Changes to a minibinder against a Bacillaceae starvation-inducible DNA-binding protein

The target is a starvation-inducible DNA-binding protein from Bacillaceae, and the binder is a 64-residue helical miniprotein.

Target sequence: MSTEQRAKDVAELELQVNRQLSNLHVLYIKLHHYHWYVKGPHFFSLHEKFEDMYDSTKNHIDEIAEHMLAIKMKPCASMDEFMRNATIKEASGHEAADEMVETISDDLFAIGEESKQLIESLEEHQEFAIADVFHAMLEEYKKDDWMLRAYLNKE

Starting binder: QYPEPSDDMLEASLAFLVRVMAARFGVGEDPEEVFREALALDPAGDPDLAFFRFLIEEYRRRRQ

Structure prediction before any mutation:
């Protein structure tokens, strides 16, 4: 692989990692929004679940950004960059509790599918440490998503 | 009624709901104490309690 091609591959990996870092910032804010505004018969569980998830998402954000710096990538660090790069959307502000849960579950699916592709590329380029961070994050979100889907399918 | 959890999903969900229910019951986070409080209550009209009781029963069933 030529030096020019390696530089292009690293730039593309950096863009892909920053896309997920940006998604996690949007998710973090959305989870705060839902934590504050959720109402209904599941208030106690959802209120606490959204907080539990934004706490863990904060940790995921930090781990990804620090591993980026360790491999000399530049983490996005402004709201403008997060909004430009993210593939998931902000809350509308009108979601009922079921819609909040469905939206978060859909976001986790999108992040999961994008991150699986990214993991393959990172491992192909022997960036195993940051790929492991993504692996661990996806395993945690799989457990979160099961609880969210259990809420949606509670009949 | 609920989708079937893996063992890991069950354990994570129980750990989470022990914290939630301990706060709600006004007790410490000892899982066995929280389980006893939950199992002594009628879950009718309380979907969070009903789900937690399902997880407790599933957990105990898998250990036998």
């Amino acid at each position: 692989m030529s030096t020019e091609q390696r530089a292009k591959d690293v730039a593309e990996l950096e863009l892909q990692v920053n896309r997920q870092l940006s998604n996690l910032h949007v998710l973090y804010i959305k989870l705060h929004h839902y934590h504050w505004y959720v109402k209904g018969p599941h208030f106690f569980s959802l209120h606490e679940k959204f907080e539990d998830m934004y706490d863990s998402t904060k940790n995921h954000i930090d781990e990804i950004a620090e591993h980026m710096l360790a491999i000399k990538m530049k983490p996005c660090a402004s709201m403008d960059e997060f909004m430009r790069n993210a593939t998931i959307k902000e809350a509308s502000g009108h979601e009922a509790a079921d819609e909040m849960v469905e939206t978060i579950s859909d976001d986790l699916f999108a992040i999961g599918e994008e991150s699986k592709q990214l993991i393959e590329s990172l491992e192909e380029h022997q960036e195993f440490a940051i790929a492991d961070v993504f692996h661990a994050m996806l395993e945690e979100y799989k457990k979160d998503d099961w609880m969210l889907r259990a809420y949606l399918n509670k009949e | 009624q609920y989708p079937e959890p893996s063992d890991d999903m069950l354990e994570a969900s129980l750990a989470f709901l022990v914290r939630v229910m301990a706060a709600r019951f006004g007790v410490g986070e000892d899982p066995e104490e929280v389980f006893r409080e939950a199992l002594a209550l009628d879950p009718a009209g309380d979907p969070d309690l009903a789900f937690f009781r399902f997880l407790i029963e599933e957990y105990r069933r898998r250990r036998q």

The site spans two helical stretches of the target and their neighboring loops. One side presents P41, H42, F44, S45, E48, K49 and D52. The other presents K142, K143, W146, M147, R149, A150 and N153, followed by K154 and E155. The binder meets this surface with its N-terminal loop and helices 1 and 3.

All structures and binding outcomes here are computed predictions, not measurements. Each design makes its changes in the current lead, initially the starting binder, and is compared with it.

Design 1. V20->Y with L55->F is predicted to be unfavorable for binding. In the current lead, V20 in helix 1 rests against the target's F44 and E48, and L55 in helix 3 against its W146. Both changes put an aromatic ring in place of a smaller aliphatic side chain, and the variant has no reliable docked arrangement. Crowding is plausible, but could arise at either position. Neither change is kept.

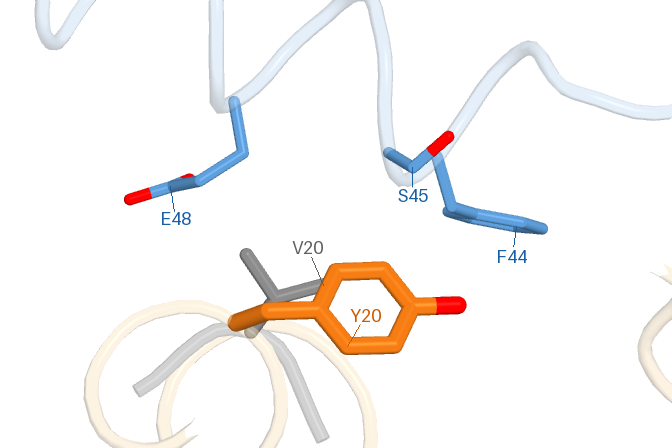
V20->Y near the target's F44, S45 and E48, with the old side chain gray, the new one orange and target residues blue. Throughout, dashed lines are the polar contacts of just the one model drawn; the text goes by what most predictions agree on, which may be fewer bonds.

Design 2. D48->E probably impairs binding, according to the prediction. The binder's D48, in helix 3, hydrogen bonds to the target's H42 and S45, including the S45 backbone. Glutamate keeps the charge but adds a methylene, and the complex becomes uncertain. This suggests that the hydrogen bonds depend on the short reach of aspartate. D48 stays.

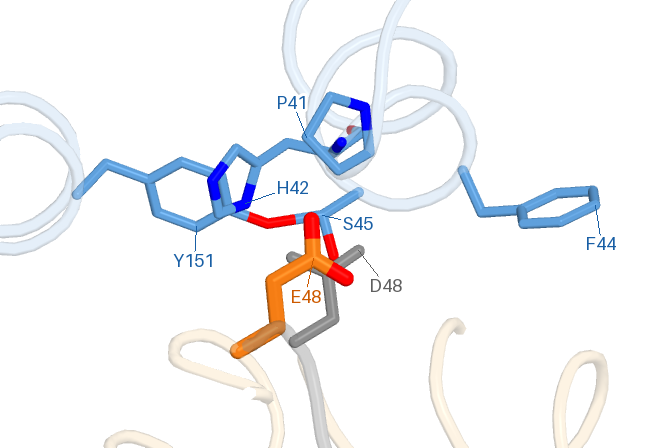
D48->E with the target's P41, H42, F44, S45 and Y151.

Design 3. In silico, the F51->W variant's affinity falls far below that of the current lead. F51, in helix 3, sits on a nonpolar patch formed by the target's W146, M147 and A150. Tryptophan is also aromatic, yet no dependable binding mode emerges. The likely reading is that the space suits a single ring and cannot take a fused pair. F51 is retained.

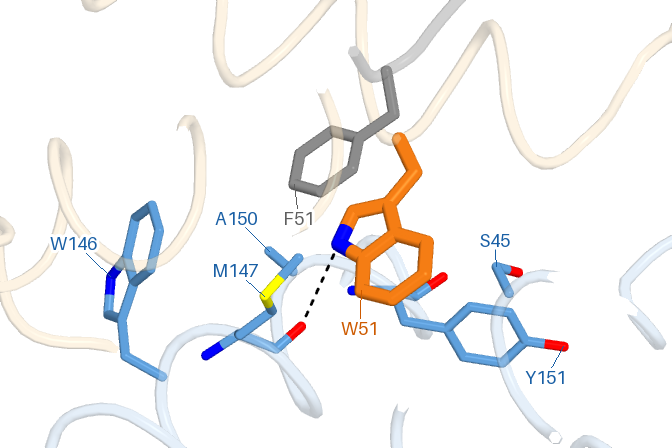
F51->W with the target's S45, W146, M147, A150 and Y151.

Design 4. D8->N with V20->G, against the current lead, is computed to bind much more weakly. Both positions are in helix 1, where D8 only grazes the target's K143 and V20 covers its F44 and E48. Asparagine removes a negative charge near a lysine, while glycine removes the packing side chain and tends to loosen a helix. Either could contribute, and the variant cannot be placed with confidence. Both are dropped.

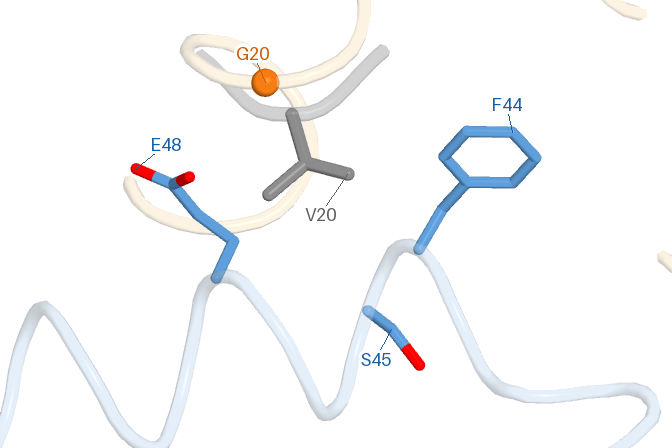
V20->G, laid onto the earlier design's pose, with the target's F44, S45 and E48.

Design 5. With A12->E, predicted binding holds about steady. A12, in helix 1, lies against the target's K143. Glutamate keeps that contact and adds a salt bridge to the lysine. The bridge brings no evident gain, perhaps because the attraction only repays the cost of drawing charged groups away from water. The current lead keeps A12.

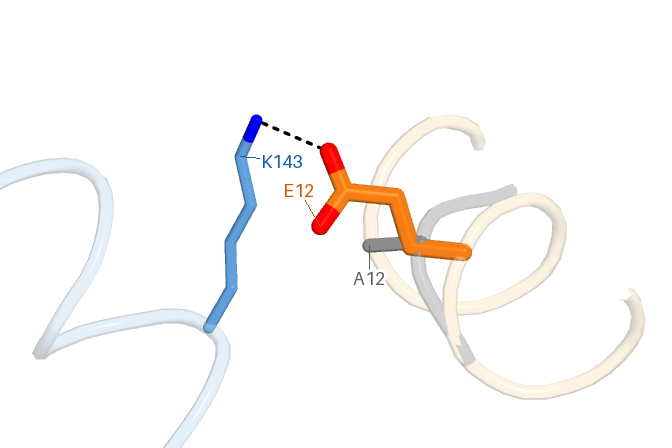
A12->E beside the target's K143.

Design 6. R19->L is strongly unfavorable in the prediction. R19 reaches from helix 1 to form a salt bridge with the target's D52. Leucine is shorter and uncharged, so it cannot supply that pairing, and the binder no longer settles convincingly on the site. This acidic part of the target appears to need a positive partner. R19 stays.

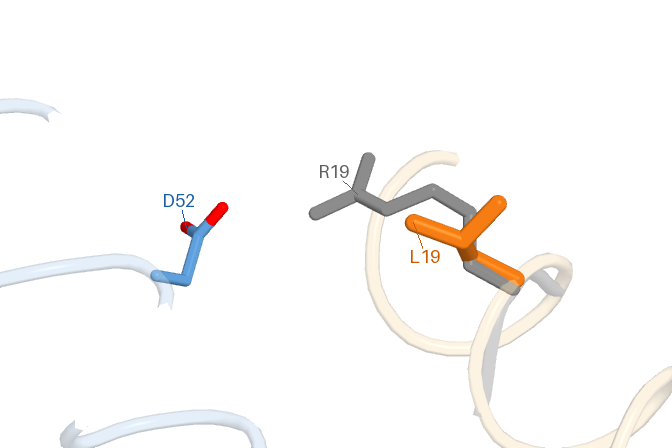
R19->L, laid onto the earlier design's pose, with the target's D52.

Design 7. V18->T with L41->N is expected to improve binding. Neither position 18 in helix 1 nor position 41 in helix 2 makes steady contact with the target, before or after. Elsewhere, the binder's F16 gains packing on the target's S45, R24 on F44, and F54 on W146, while the binder's D48 loses its packing against H42. The more polar side chains may subtly shift the helices, but the contacts do not show how, or which change matters. This design becomes the current lead.

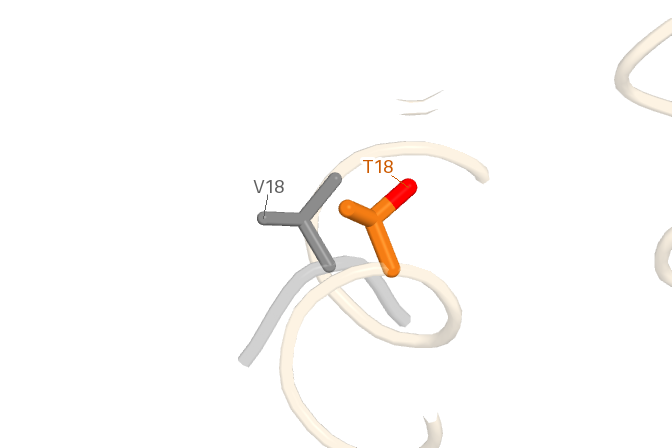
V18->T, with no target residue close enough to be drawn.

Design 8. S13->F with L17->F probably impairs binding severely, going by the prediction. S13 and L17 lie a turn apart on helix 1, and both touch the target's M147. Although methionine often packs well with aromatic rings, this variant yields no trustworthy complex. Two added rings may overfill the space around M147, though their separate effects are unknown. Neither is adopted.

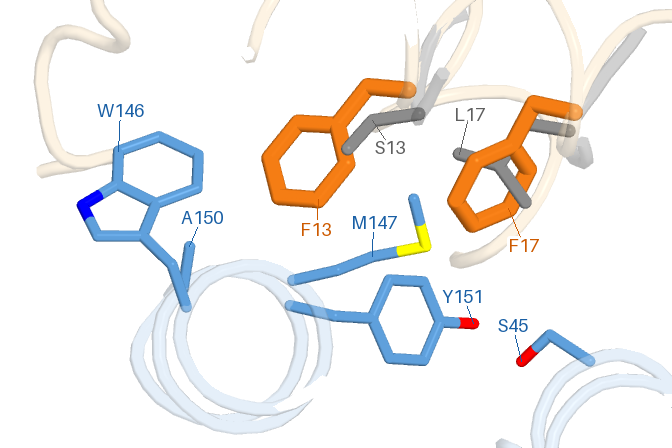
S13->F and L17->F with the target's S45, W146, M147, A150 and Y151.

Design 9. In silico, the P5->E variant's affinity declines sharply from the current lead. P5, in the N-terminal loop, packs against the target's W146. Proline offers the indole a compact nonpolar ring and also restrains the loop backbone. Glutamate does neither, which may explain why the docking becomes unreliable. P5 remains.

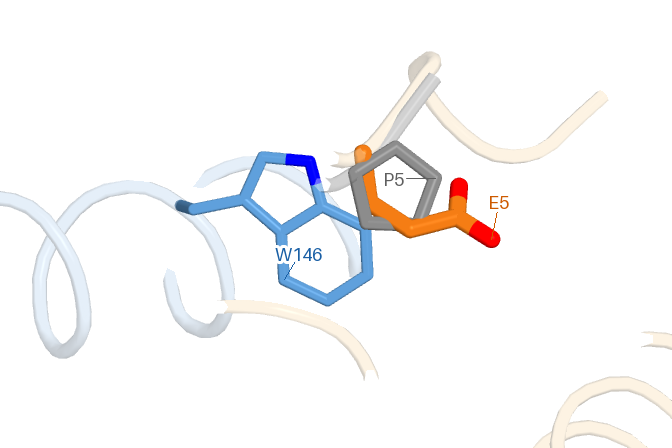
P5->E beside the target's W146.

Design 10. F16->A, relative to the current lead, is modelled as a much weaker binder. From the middle of helix 1, F16 touches the target's S45, E48, K49, D52 and M147, linking the two sides of the site. Alanine suits a helix but cannot cover that surface, and no well-defined pose remains. The ring therefore looks like a central anchor, and it is kept.

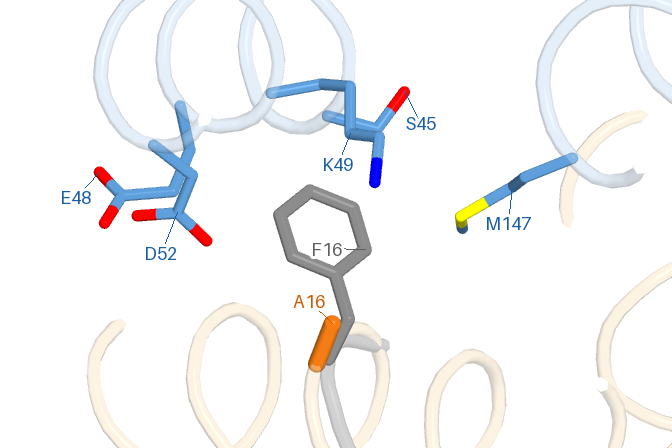
F16->A, laid onto the earlier design's pose, with the target's S45, E48, K49, D52 and M147.

Design 11. With F16->Y and V20->I, predicted binding deteriorates greatly. These are modest enlargements on helix 1: a hydroxyl on the ring that lies between the target's K49 and M147, and an extra carbon on the side chain facing its F44 and E48. Even so, the binder's placement becomes doubtful. A tight fit, or the cost of burying a hydroxyl, could be responsible, but neither change is tested alone. Both are discarded.

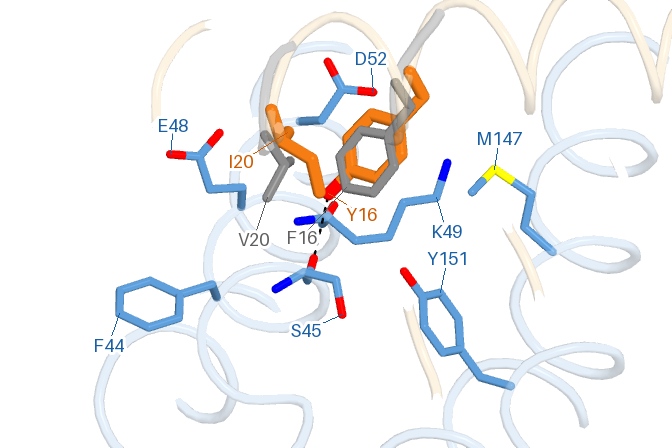
F16->Y and V20->I with the target's F44, S45, E48, K49, D52, M147 and Y151.

Design 12. M9->E is favorable for predicted binding. M9, early in helix 1, packs on the target's K142, K143 and W146. Glutamate keeps the packing on K143 and W146 and forms a salt bridge with K142. Its methylenes apparently stand in for methionine while its charge complements the lysine. Elsewhere, the binder's D48 gains a hydrogen bond to the target's S45 backbone, while S13, F16 and F54 lose contact with the target's M147, S45 and W146, respectively. E9 joins the current lead.

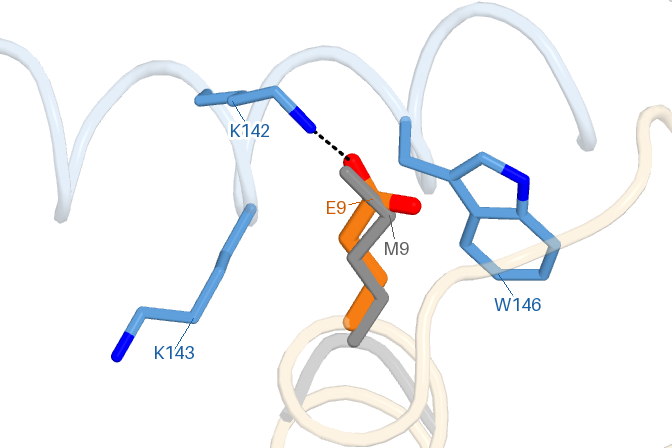
M9->E with the target's K142, K143 and W146.

Design 13. R36->A probably makes no real difference to modelled binding. Position 36 is in helix 2, and neither side chain touches the target consistently. The binder's F54 regains the target's W146, while L17 loses M147 and D48 loses its bond to the S45 backbone. These contacts can evidently shift with little net effect. The change is not carried forward.

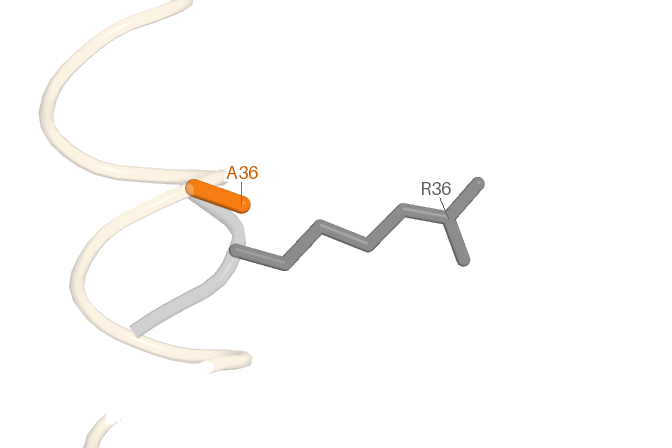
R36->A, with no target residue near enough to be shown.

Design 14. In silico, affinity with E9->S and R24->H drops far below the current lead's. Both are helix 1 positions: E9 pairs with the target's K142 and packs on K143 and W146, while R24 leans on its F44. Serine lacks glutamate's length and charge, and histidine lacks arginine's reach. No credible pose is found, so the loss cannot be traced to either end of the helix. Both changes are set aside.

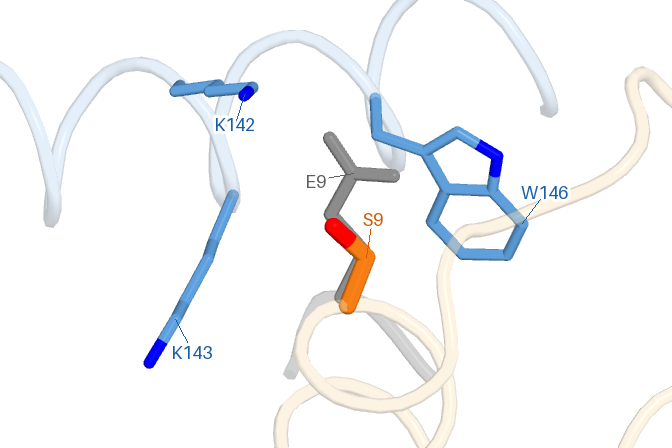
E9->S with the target's K142, K143 and W146.

Design 15. E9->N with P47->A is predicted to bind far more weakly than the current lead. N9 still touches the target's W146, but loses the K142 salt bridge and the K143 packing. In helix 3, P47 covers the target's P41 and H42, whereas A47 reaches only H42. The binder's Y2 also loses the target's A150, S13 loses W146, and P3 loses its backbone hydrogen bond to W146. Since both methionine and glutamate serve at position 9, length may matter there, though the lost proline could also account for the decline. E9 and P47 stay.

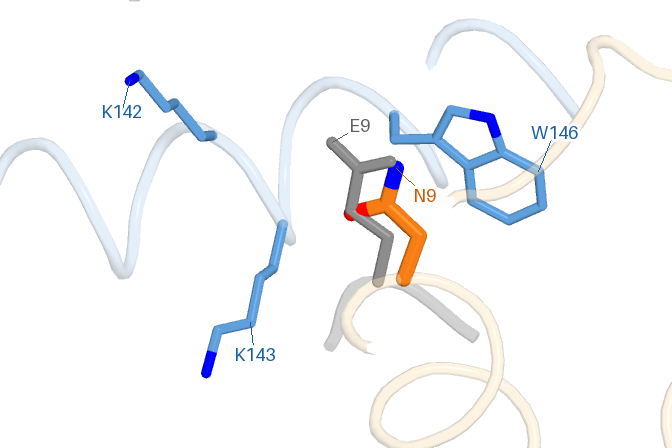
E9->N with the target's K142, K143 and W146.

Design 16. With A12->D and D48->Q, computed binding deteriorates steeply. A12 faces the target's K143, and the binder's D48 hydrogen bonds to its H42 and S45. The variant's position on the target is unresolved. Glutamine, like the glutamate in design 2, may be too long for those bonds, and it also lacks the charge. However, aspartate is a poor helix former and could be costly at position 12, even though glutamate is tolerated there. Neither change is kept.

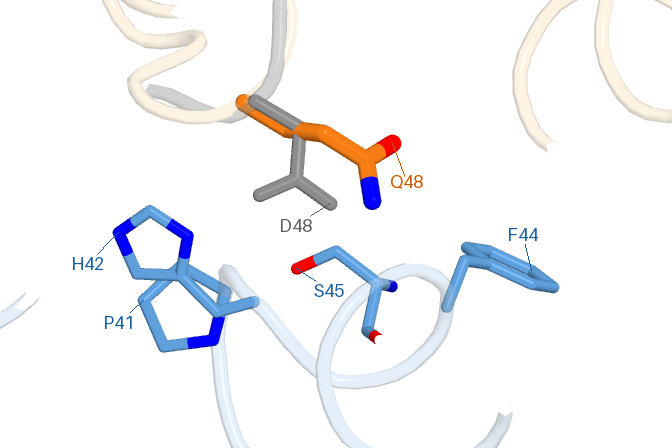
D48->Q, laid onto the earlier design's pose, with the target's P41, H42, F44 and S45.

Design 17. S6->E with L17->M is predicted to be favorable. S6, in the N-terminal loop, has no steady target contact, whereas E6 forms a salt bridge with the target's K142. In helix 1, flexible M17 packs on the target's M147, as leucine did. The binder's D8 also gains a salt bridge to K142 and packing on K143, and F54 returns to W146. The acidic cluster around K142 is a plausible source of the gain, but methionine may contribute too. Both changes are carried forward.

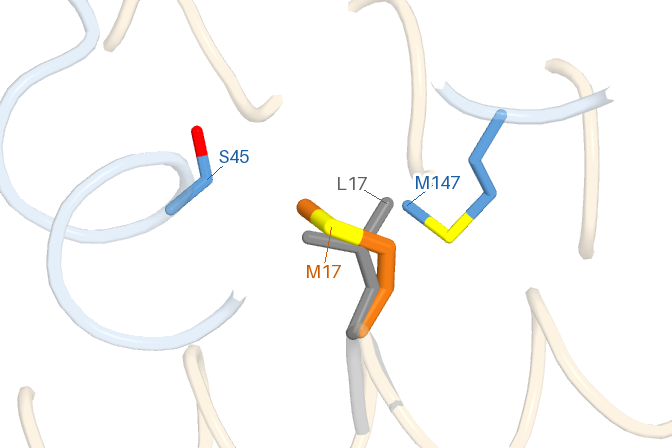
L17->M with the target's S45 and M147.

Design 17 is the best overall, combining S6->E, M9->E, L17->M, V18->T and L41->N. It has a confidently modelled interface and is predicted to bind far better than the starting binder.

Final binder: QYPEPEDDELEASLAFMTRVMAARFGVGEDPEEVFREALANDPAGDPDLAFFRFLIEEYRRRRQ

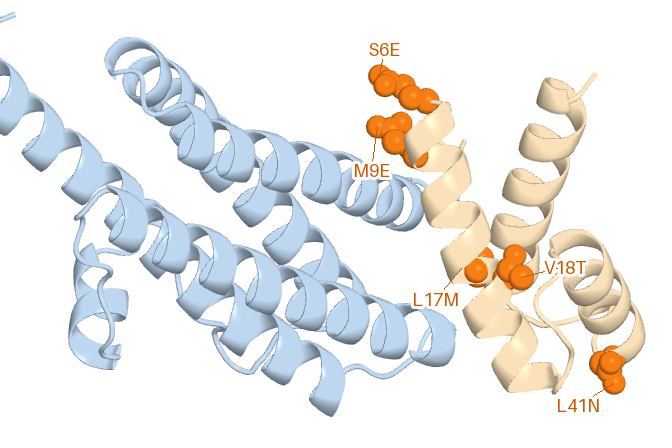
The whole final complex, with the target pale blue, the binder pale orange and the side chains that differ from the start as orange spheres.

The predictions favor a closely fitted nonpolar center. The binder needs phenylalanine at 16, spanning the target's E48, K49 and M147, and at 51, against its W146, M147 and A150. Binder P3, P5, F54 and L55 also gather around the target's W146, and leucine or methionine at 17 meets M147. The evidence is clearest against shrinking F16, enlarging F51 or replacing P5 with an acid. Keeping V20 and R24 on the target's F44, P47 on its P41 and H42, and a small residue at 13 is prudent, although those positions are only changed in pairs.

Around that center, the predictions favor polar groups of matching charge and reach. These are arginine at 19 for the target's E48 and D52, short aspartate at 48 for its H42 and S45, and acidic side chains at 6, 8 and 9 for its K142, with the gain isolated only for E9. Avoid lengthening the binder's D48 or making R19 nonpolar. An added salt bridge does not always help, as position 12 shows, and positions away from the target can still matter, as the polar pair T18 and N41 suggests.